# Design review: a nanobody against ribosomal protein bS20

The target is small ribosomal subunit protein bS20 from Candidatus Jorgensenbacteria.

Target sequence: MPRTKTAKKALRQNVRRRKQNLGRKKQLRDALKTYRAALAAGKKDEARAALPRVYQTLDKLAKVHILKRGKAKRMKSRMAKKINPR

Starting nanobody, numbered sequentially rather than by an antibody scheme: QVKLEESGGGLVQAGGSLRLSCAASERSVSTYDMAWFRQAPGAEREFVAVIGWEGGRTYYADSVKGRFTISRDNAKVTVYLQMNNLKREDTAVYFCAVLRPLFSSSSSSLIKYWGQGTQVTVSS

Predicted complex (target, then binder):
Amino acid sequence: MPRTKTAKKALRQNVRRRKQNLGRKKQLRDALKTYRAALAAGKKDEARAALPRVYQTLDKLAKVHILKRGKAKRMKSRMAKKINPR
Amino acid sequence: QVKLEESGGGLVQAGGSLRLSCAASERSVSTYDMAWFRQAPGAEREFVAVIGWEGGRTYYADSVKGRFTISRDNAKVTVYLQMNNLKREDTAVYFCAVLRPLFSSSSSSLIKYWGQGTQVTVSS
Repeated sequence: MPRTKTAKKALRQNVRRRKQNLGRKKQLRDALKTYRAALAAGKKDEARAALPRVYQTLDKLAKVHILKRGKAKRMKSRMAKKINPR
Repeated sequence: QVKLEESGGGLVQAGGSLRLSCAASERSVSTYDMAWFRQAPGAEREFVAVIGWEGGRTYYADSVKGRFTISRDNAKVTVYLQMNNLKREDTAVYFCAVLRPLFSSSSSSLIKYWGQGTQVTVSS
């Protein structure tokens, strides 16, 4: 049986971290859904205004290791190309 | 019912400067990203600049980069657009906008509130 105080603190920290990571993944999913919906509605300039916030979210996920930095860079590059096709 | 009131537009000669202001009627707007758009006669509305509420990071359309500066004063719930070295191509109605939080569900519009616009006319 673990020493209760230290083991309980570690468990609480792991549960909190998992909940935060799930929340961050949901935030990214929702942001991408909203961004894609704006593009599908032909609102390219509104989508362009939102890009810096989407990039900030991707960078936060890469910082906390939910997303690899290379994947974050590729996602940003692909989104920029959809706004500026040439 | 948030209202955005733009001011500072007018007639100016090419090479001149103008400073636009956009004041929001509610303090809650200070927690949103804010942007400027413009619409020339017969054209689609286009993005000009955006400033984030957290950290104040900015982003500009290529056509205005280096000439326009967006800034904000959260205490006054106001966003500004300093426009230098104005060109005839900058003639448009300029609109202030408050961006919808990206985690807001169900809307295809990324703009939560639009201002009514202020005319900028660059002569010669």

All structures here are computed, so every effect on binding is a prediction and not a measurement.

## Trial 1: F103I and L110R

The predicted binding verdict on F103I with L110R is much worse. In the starting CDR3, F103 rests on target Q27, while L110 nestles among target T34, A38, E46 and A47 and makes a backbone hydrogen bond to E46. The variant has no reliable pose. A long, charged arginine may fit poorly among those mostly small residues, but the two mutations cannot be judged separately.

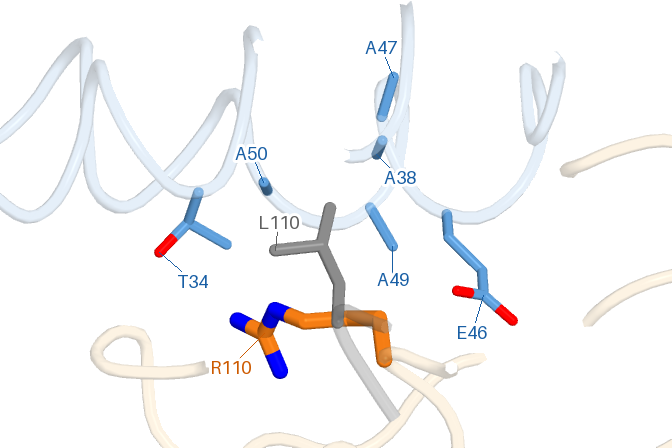
L110R is shown near target T34, A38, E46 and A47, with the old side chain gray, the new one orange and target residues blue. Throughout, dashed lines are the polar contacts of just the one model drawn; the text goes by what most predictions agree on, which may be fewer bonds.

## Trial 2: F103L

Under F103L, predicted affinity stays about level. The pose shifts, and residue 103 trades target Q27 for T34 and A37. Binder R57 gains a salt bridge to target D59, while binder L102 loses its backbone hydrogen bond to target T34. The gains and losses seem to cancel, and the starting design remains the parent sequence.

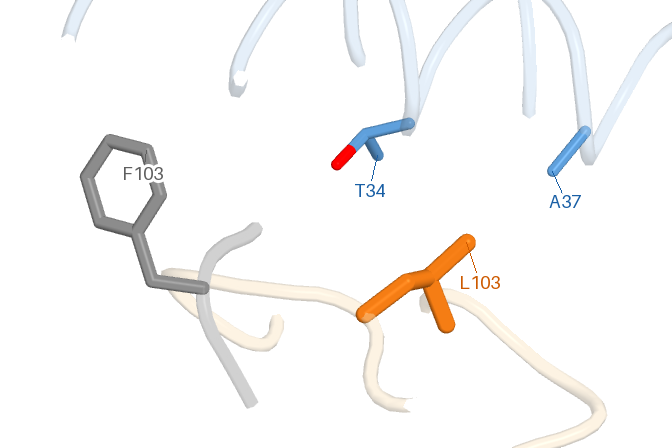
F103L is shown with target T34 and A37, the old binder overlaid on the new pose.

## Trial 3: G52V

Our model suggests that G52V enhances recognition of the target. The CDR2 glycine only grazes target R53, whereas valine packs against both P52 and R53. Nearby, binder E54 gains a salt bridge to target R53 and a backbone hydrogen bond to Q56, and binder R57 reaches target P52. A small hydrophobic side chain probably fills empty space and settles the loop against the helix. This variant becomes the parent sequence.

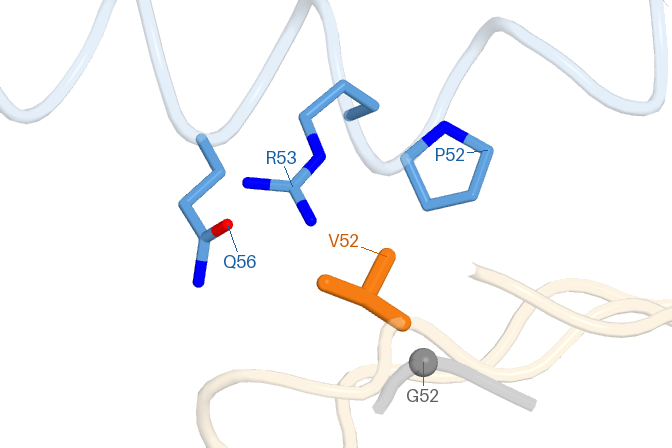
G52V is shown with target P52, R53 and Q56.

## Trial 4: Y59Q

For Y59Q, the predicted verdict is steady binding. The CDR2 tyrosine lies against target R48, L51 and P52 and hydrogen-bonds to N84. Glutamine retains only L51 and P52, which suggests that the ring and its hydrogen bond are dispensable here. The parent sequence keeps Y59.

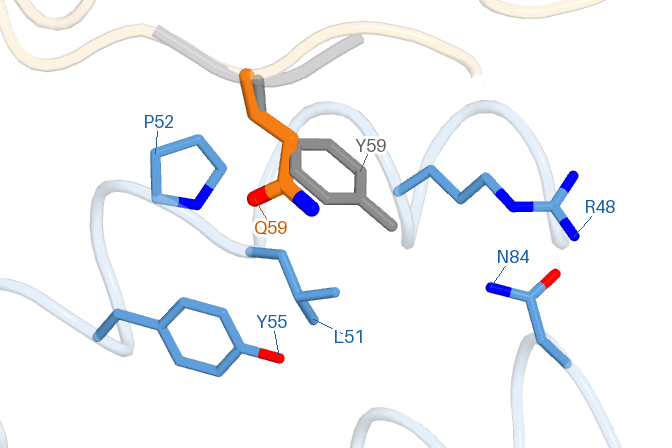
Y59Q is shown with target R48, L51, P52, Y55 and N84.

## Trial 5: V50Y and E54W

Under V50Y and E54W together, expected affinity falls sharply. In the parent CDR2, V50 sits on target A49 and P52, and E54 bonds with target R53 and Q56. The variant cannot be placed with confidence. Tyrosine may crowd a close contact, and tryptophan cannot form the salt bridge, so either could be responsible. Both are dropped.

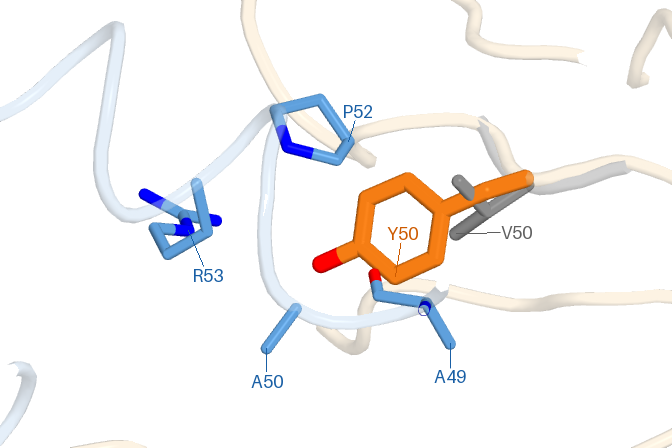
V50Y is shown near target A49, A50, P52 and R53, the variant overlaid on the earlier pose.

## Trial 6: F103Y

Modelling suggests that F103Y has little effect on recognition. Tyrosine keeps the contact with target Q27 and adds D30, while binder L110 exchanges target T34 for A38. These polar neighbors appear to accommodate a hydroxyl without rewarding it. The parent sequence is unchanged.

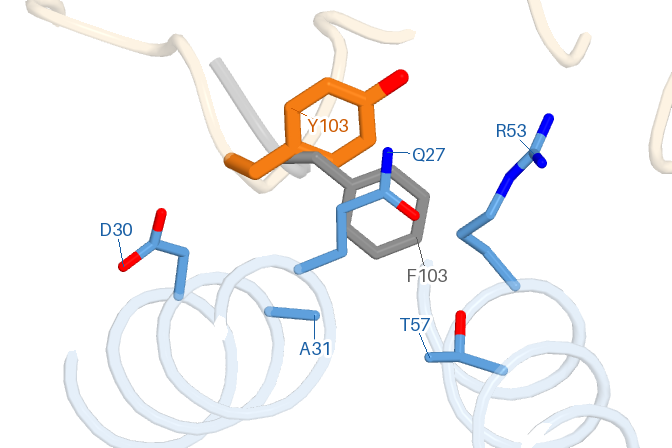
F103Y is shown with target Q27, D30, A31 and R53.

## Trial 7: I111V

The computed verdict on I111V is weaker binding. Both side chains at this CDR3 position touch target E46, so the contacts do not explain the loss. The extra carbon of isoleucine may help support the loop. I111 stays.

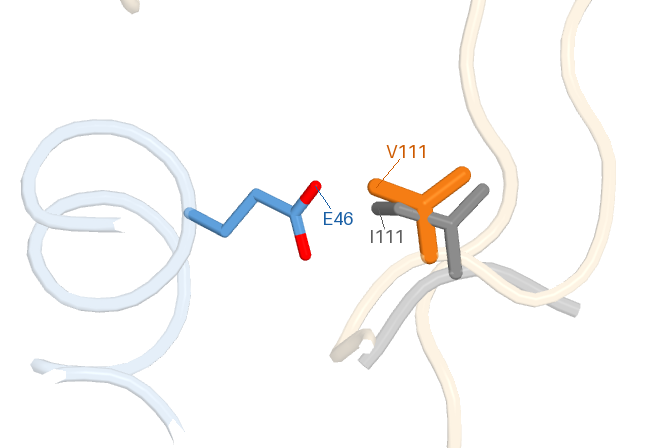
I111V is shown beside target E46.

## Trial 8: L102F

With L102F, predicted affinity moves upward. The CDR3 leucine packs against target A31, T34, A50 and R53, yet its replacement only brushes T34. The gain appears next door, where binder F103 now lies on target T34 and A37 and makes a backbone hydrogen bond to T34. The larger ring may therefore help indirectly, by repositioning the loop. L102F joins G52V in the parent sequence.

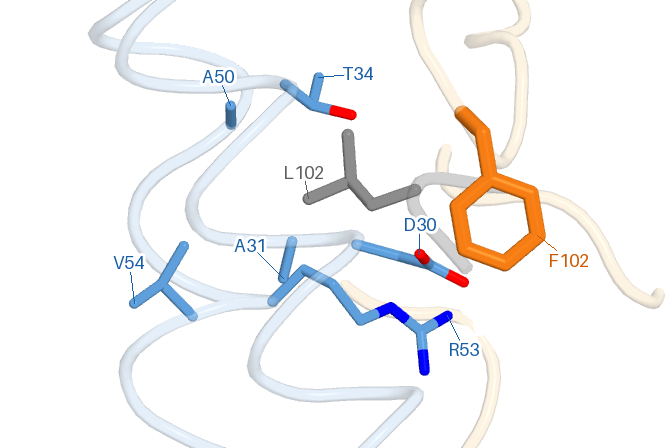
L102F is shown with target D30, A31, T34, A50 and R53.

## Trial 9: F103L

Our model suggests that F103L, now beside F102, leaves recognition essentially unchanged. Leucine preserves the backbone hydrogen bond to target T34 and the packing on T34 and A37, and it also reaches A38. This patch seems to accept aliphatic and aromatic side chains alike. The parent sequence keeps F103.

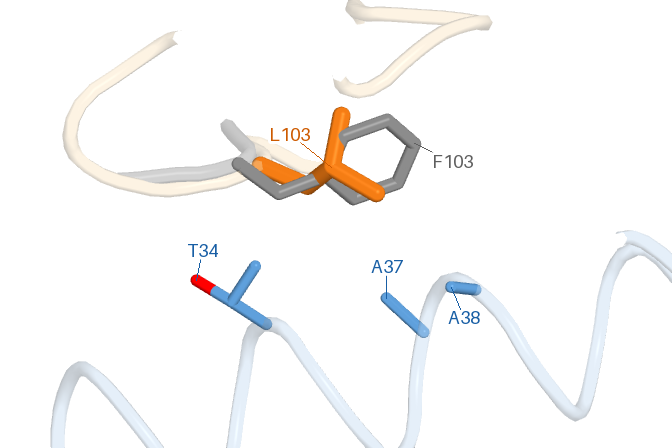
F103L is shown with target T34, A37 and A38.

## Trial 10: I111R

For I111R, the predicted verdict is far weaker binding. Isoleucine makes only glancing contact with target E46 in this parent, and arginine finds no lasting partner despite that nearby acid. Binder F103 also loses its hold on target T34 and A37. Together with I111V, this suggests that isoleucine matters more for shaping CDR3 than for touching the target. The mutation is discarded.

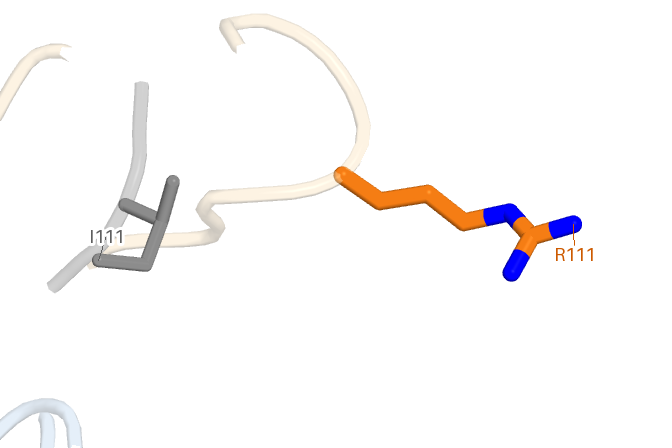
I111R is shown with the old binder overlaid on the new pose and no target residue near enough to draw.

## Trial 11: V50Y

Under V50Y alone, computed affinity drops steeply. Valine fits against target A49 and P52, whereas the tyrosine variant again has no dependable pose. The helix probably lies too close to admit a large ring. V50Y could thus account for trial 5 by itself, leaving the effect of E54W unknown. V50 stays.

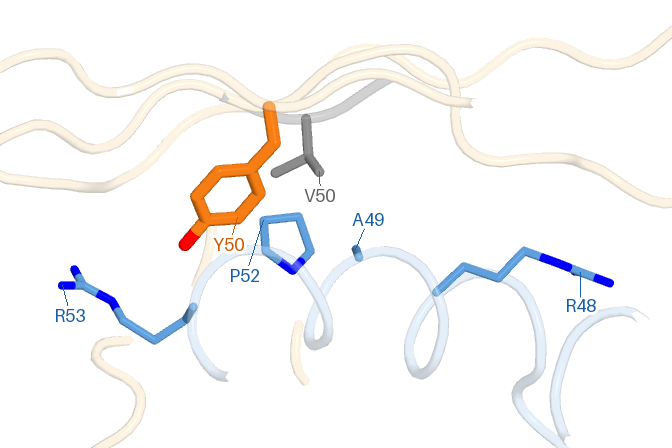
V50Y is shown with target R48, A49, P52 and R53.

## Trial 12: S108D

The model suggests that S108D severely hinders recognition. The CDR3 serine makes a backbone hydrogen bond with K43 in a target loop, and with aspartate no convincing complex emerges. Although an acid might seem a natural partner for lysine, target D45 and E46 follow closely along the chain and may repel it. The parent sequence keeps S108.

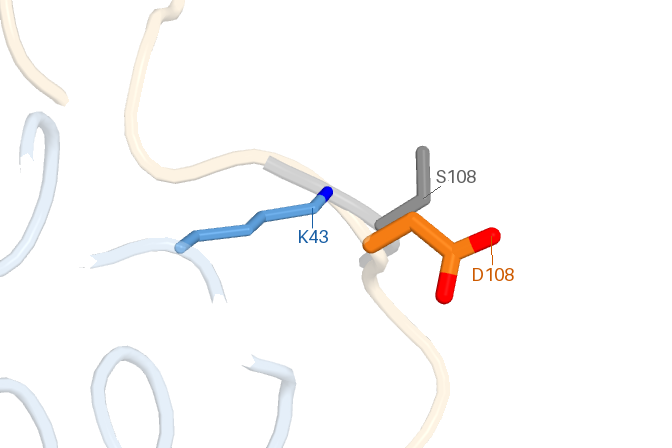
S108D is shown near target K43, the variant overlaid on the earlier pose.

## Trial 13: L99V and L110I

The predicted verdict on L99V with L110I is improved binding. Shortening CDR3 residue 99 leaves it almost clear of target A49. Residue 110 keeps its packing and backbone hydrogen bond with target E46 but trades A49 and A50 for T34 and A38. Binder framework residue F37 gains contact with target E46 and A49, while binder F103 loses its backbone hydrogen bond to target T34.

The pair may let the helices seat more closely against the framework, though neither mutation can take the credit alone. Both enter the parent sequence.

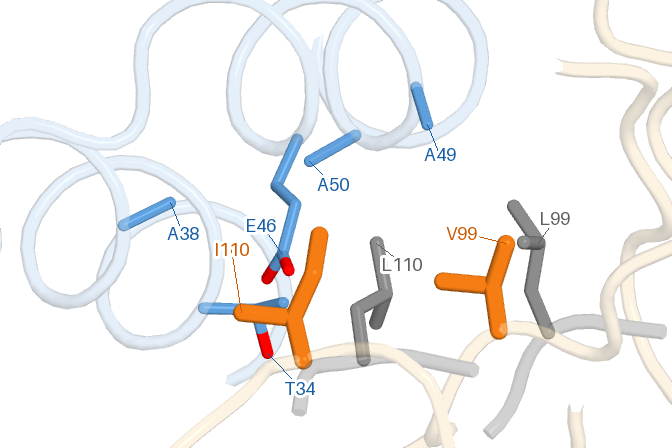
L110I and L99V are shown with target T34, A38, E46, A49 and A50.

## Trial 14: R57D and I110F

Under R57D and I110F, expected affinity falls a long way. In CDR2, R57 lies along target P52, Y55 and Q56 and forms a salt bridge with target D59, though it also sits near the like-charged K76. Aspartate gives up the bridge and scarcely reaches Q56. Binder F110 keeps the isoleucine's contacts and adds target K43, while binder V52 loses target R53. The charge reversal is a plausible cost, but this trial cannot separate it from the added bulk at 110. Neither mutation is kept.

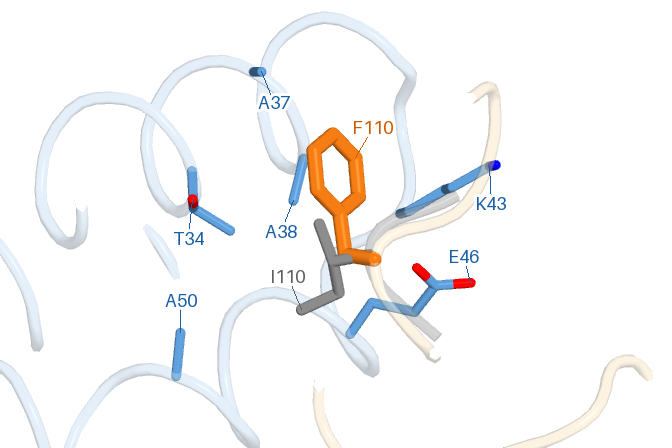
I110F is shown with target T34, A37, A38, K43, E46 and A50.

## Trial 15: F103L and I110F

Our model suggests that F103L with I110F greatly impairs recognition. Binder L103 holds target T34 but lets go of A37, and binder F110 extends to target A47 and A50. Because F103L was neutral in earlier parents, suspicion falls on I110F. The parent sequence stands.

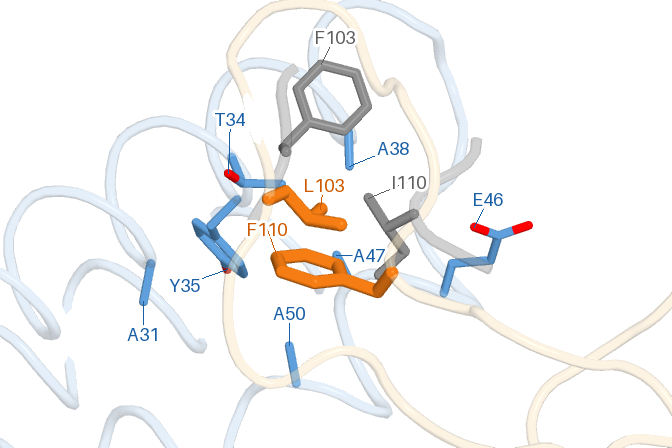
I110F and F103L are shown with target residues including T34, A38, E46, A47 and A50.

## Trial 16: I110F

For I110F alone, the computed verdict is much weaker binding. The ring retains target T34, A38 and E46 and adds Y35, A47 and A50. Across the interface, however, binder V52 loses target R53, and binder E54 loses its backbone hydrogen bond to target Q56. Phenylalanine may act as a wedge that disturbs CDR2, so touching more of the target need not help. This mutation could suffice to explain trials 14 and 15, and I110 stays.

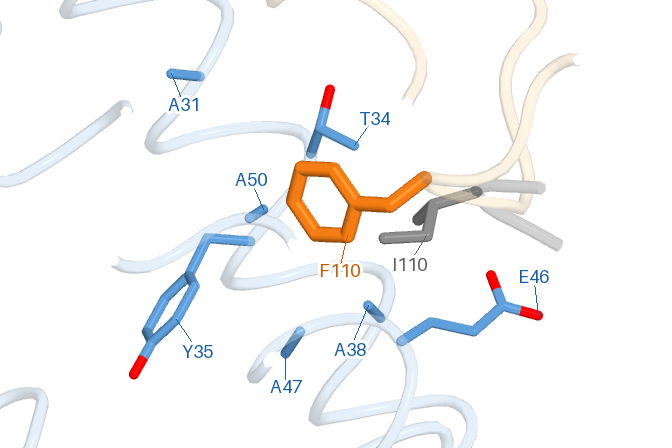
I110F is shown with target T34, Y35, A38, E46, A47 and A50.

## Trial 17: T31R and I110F

Under T31R and I110F, predicted affinity moves downward. Neither threonine nor arginine at CDR1 position 31 holds a stable contact with the target. Binder F110 keeps the isoleucine's partners and adds target A37 and K43. The loss is smaller than with I110F alone, but the contacts offer no clear reason. Neither mutation is carried forward.

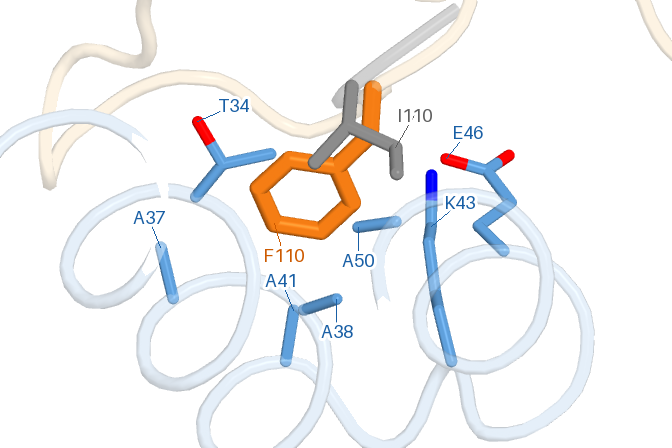
I110F is shown with target T34, A37, A38, K43 and E46.

## The final design

The best design comes from trial 13 and carries G52V, L99V, L102F and L110I. It is predicted to bind far better than the starting nanobody, with moderate confidence in the modelled interface.

Final sequence: QVKLEESGGGLVQAGGSLRLSCAASERSVSTYDMAWFRQAPGAEREFVAVIVWEGGRTYYADSVKGRFTISRDNAKVTVYLQMNNLKREDTAVYFCAVVRPFFSSSSSSIIKYWGQGTQVTVSS

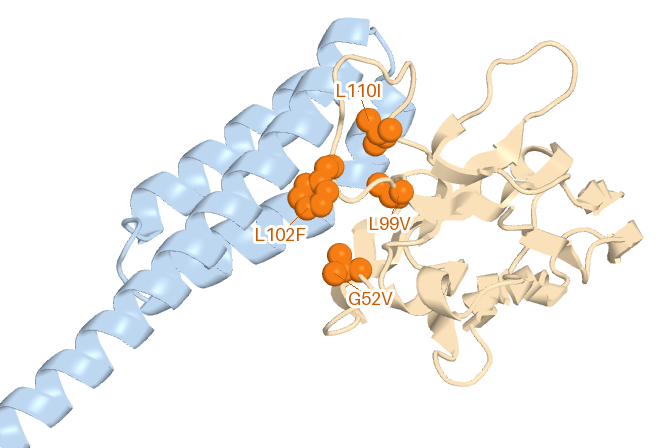
The whole final complex is shown with the target pale blue, the binder pale orange and the side chains that differ from the start as orange spheres.

## What this target wants from a binder

The predictions favor compact hydrophobic side chains against the target helix bearing A49 and P52. Valine suits binder positions 50 and 52, with framework F37 and F47 covering target D45 and A49. Around this core, binder D33 and R57 pair with target R53 and D59, and S109 hydrogen-bonds to target E46, although none was tested alone.

In CDR3, the models prefer phenylalanine at 102, serine at 108, isoleucine at 111, and valine at 99 combined with isoleucine at 110, which fits against target T34, A38 and E46. Binder position 103 has accepted leucine and tyrosine, and position 59 glutamine, without predicted gain.

The models argue against large rings at binder positions 50 and 110, aspartate at 108, and valine or arginine at 111. Arginine at 110 and aspartate at 57 are also suspect, though each was tried only alongside another mutation. Overall, the predictions favor side chains that keep CDR2 and CDR3 seated together over those that simply add bulk or charge.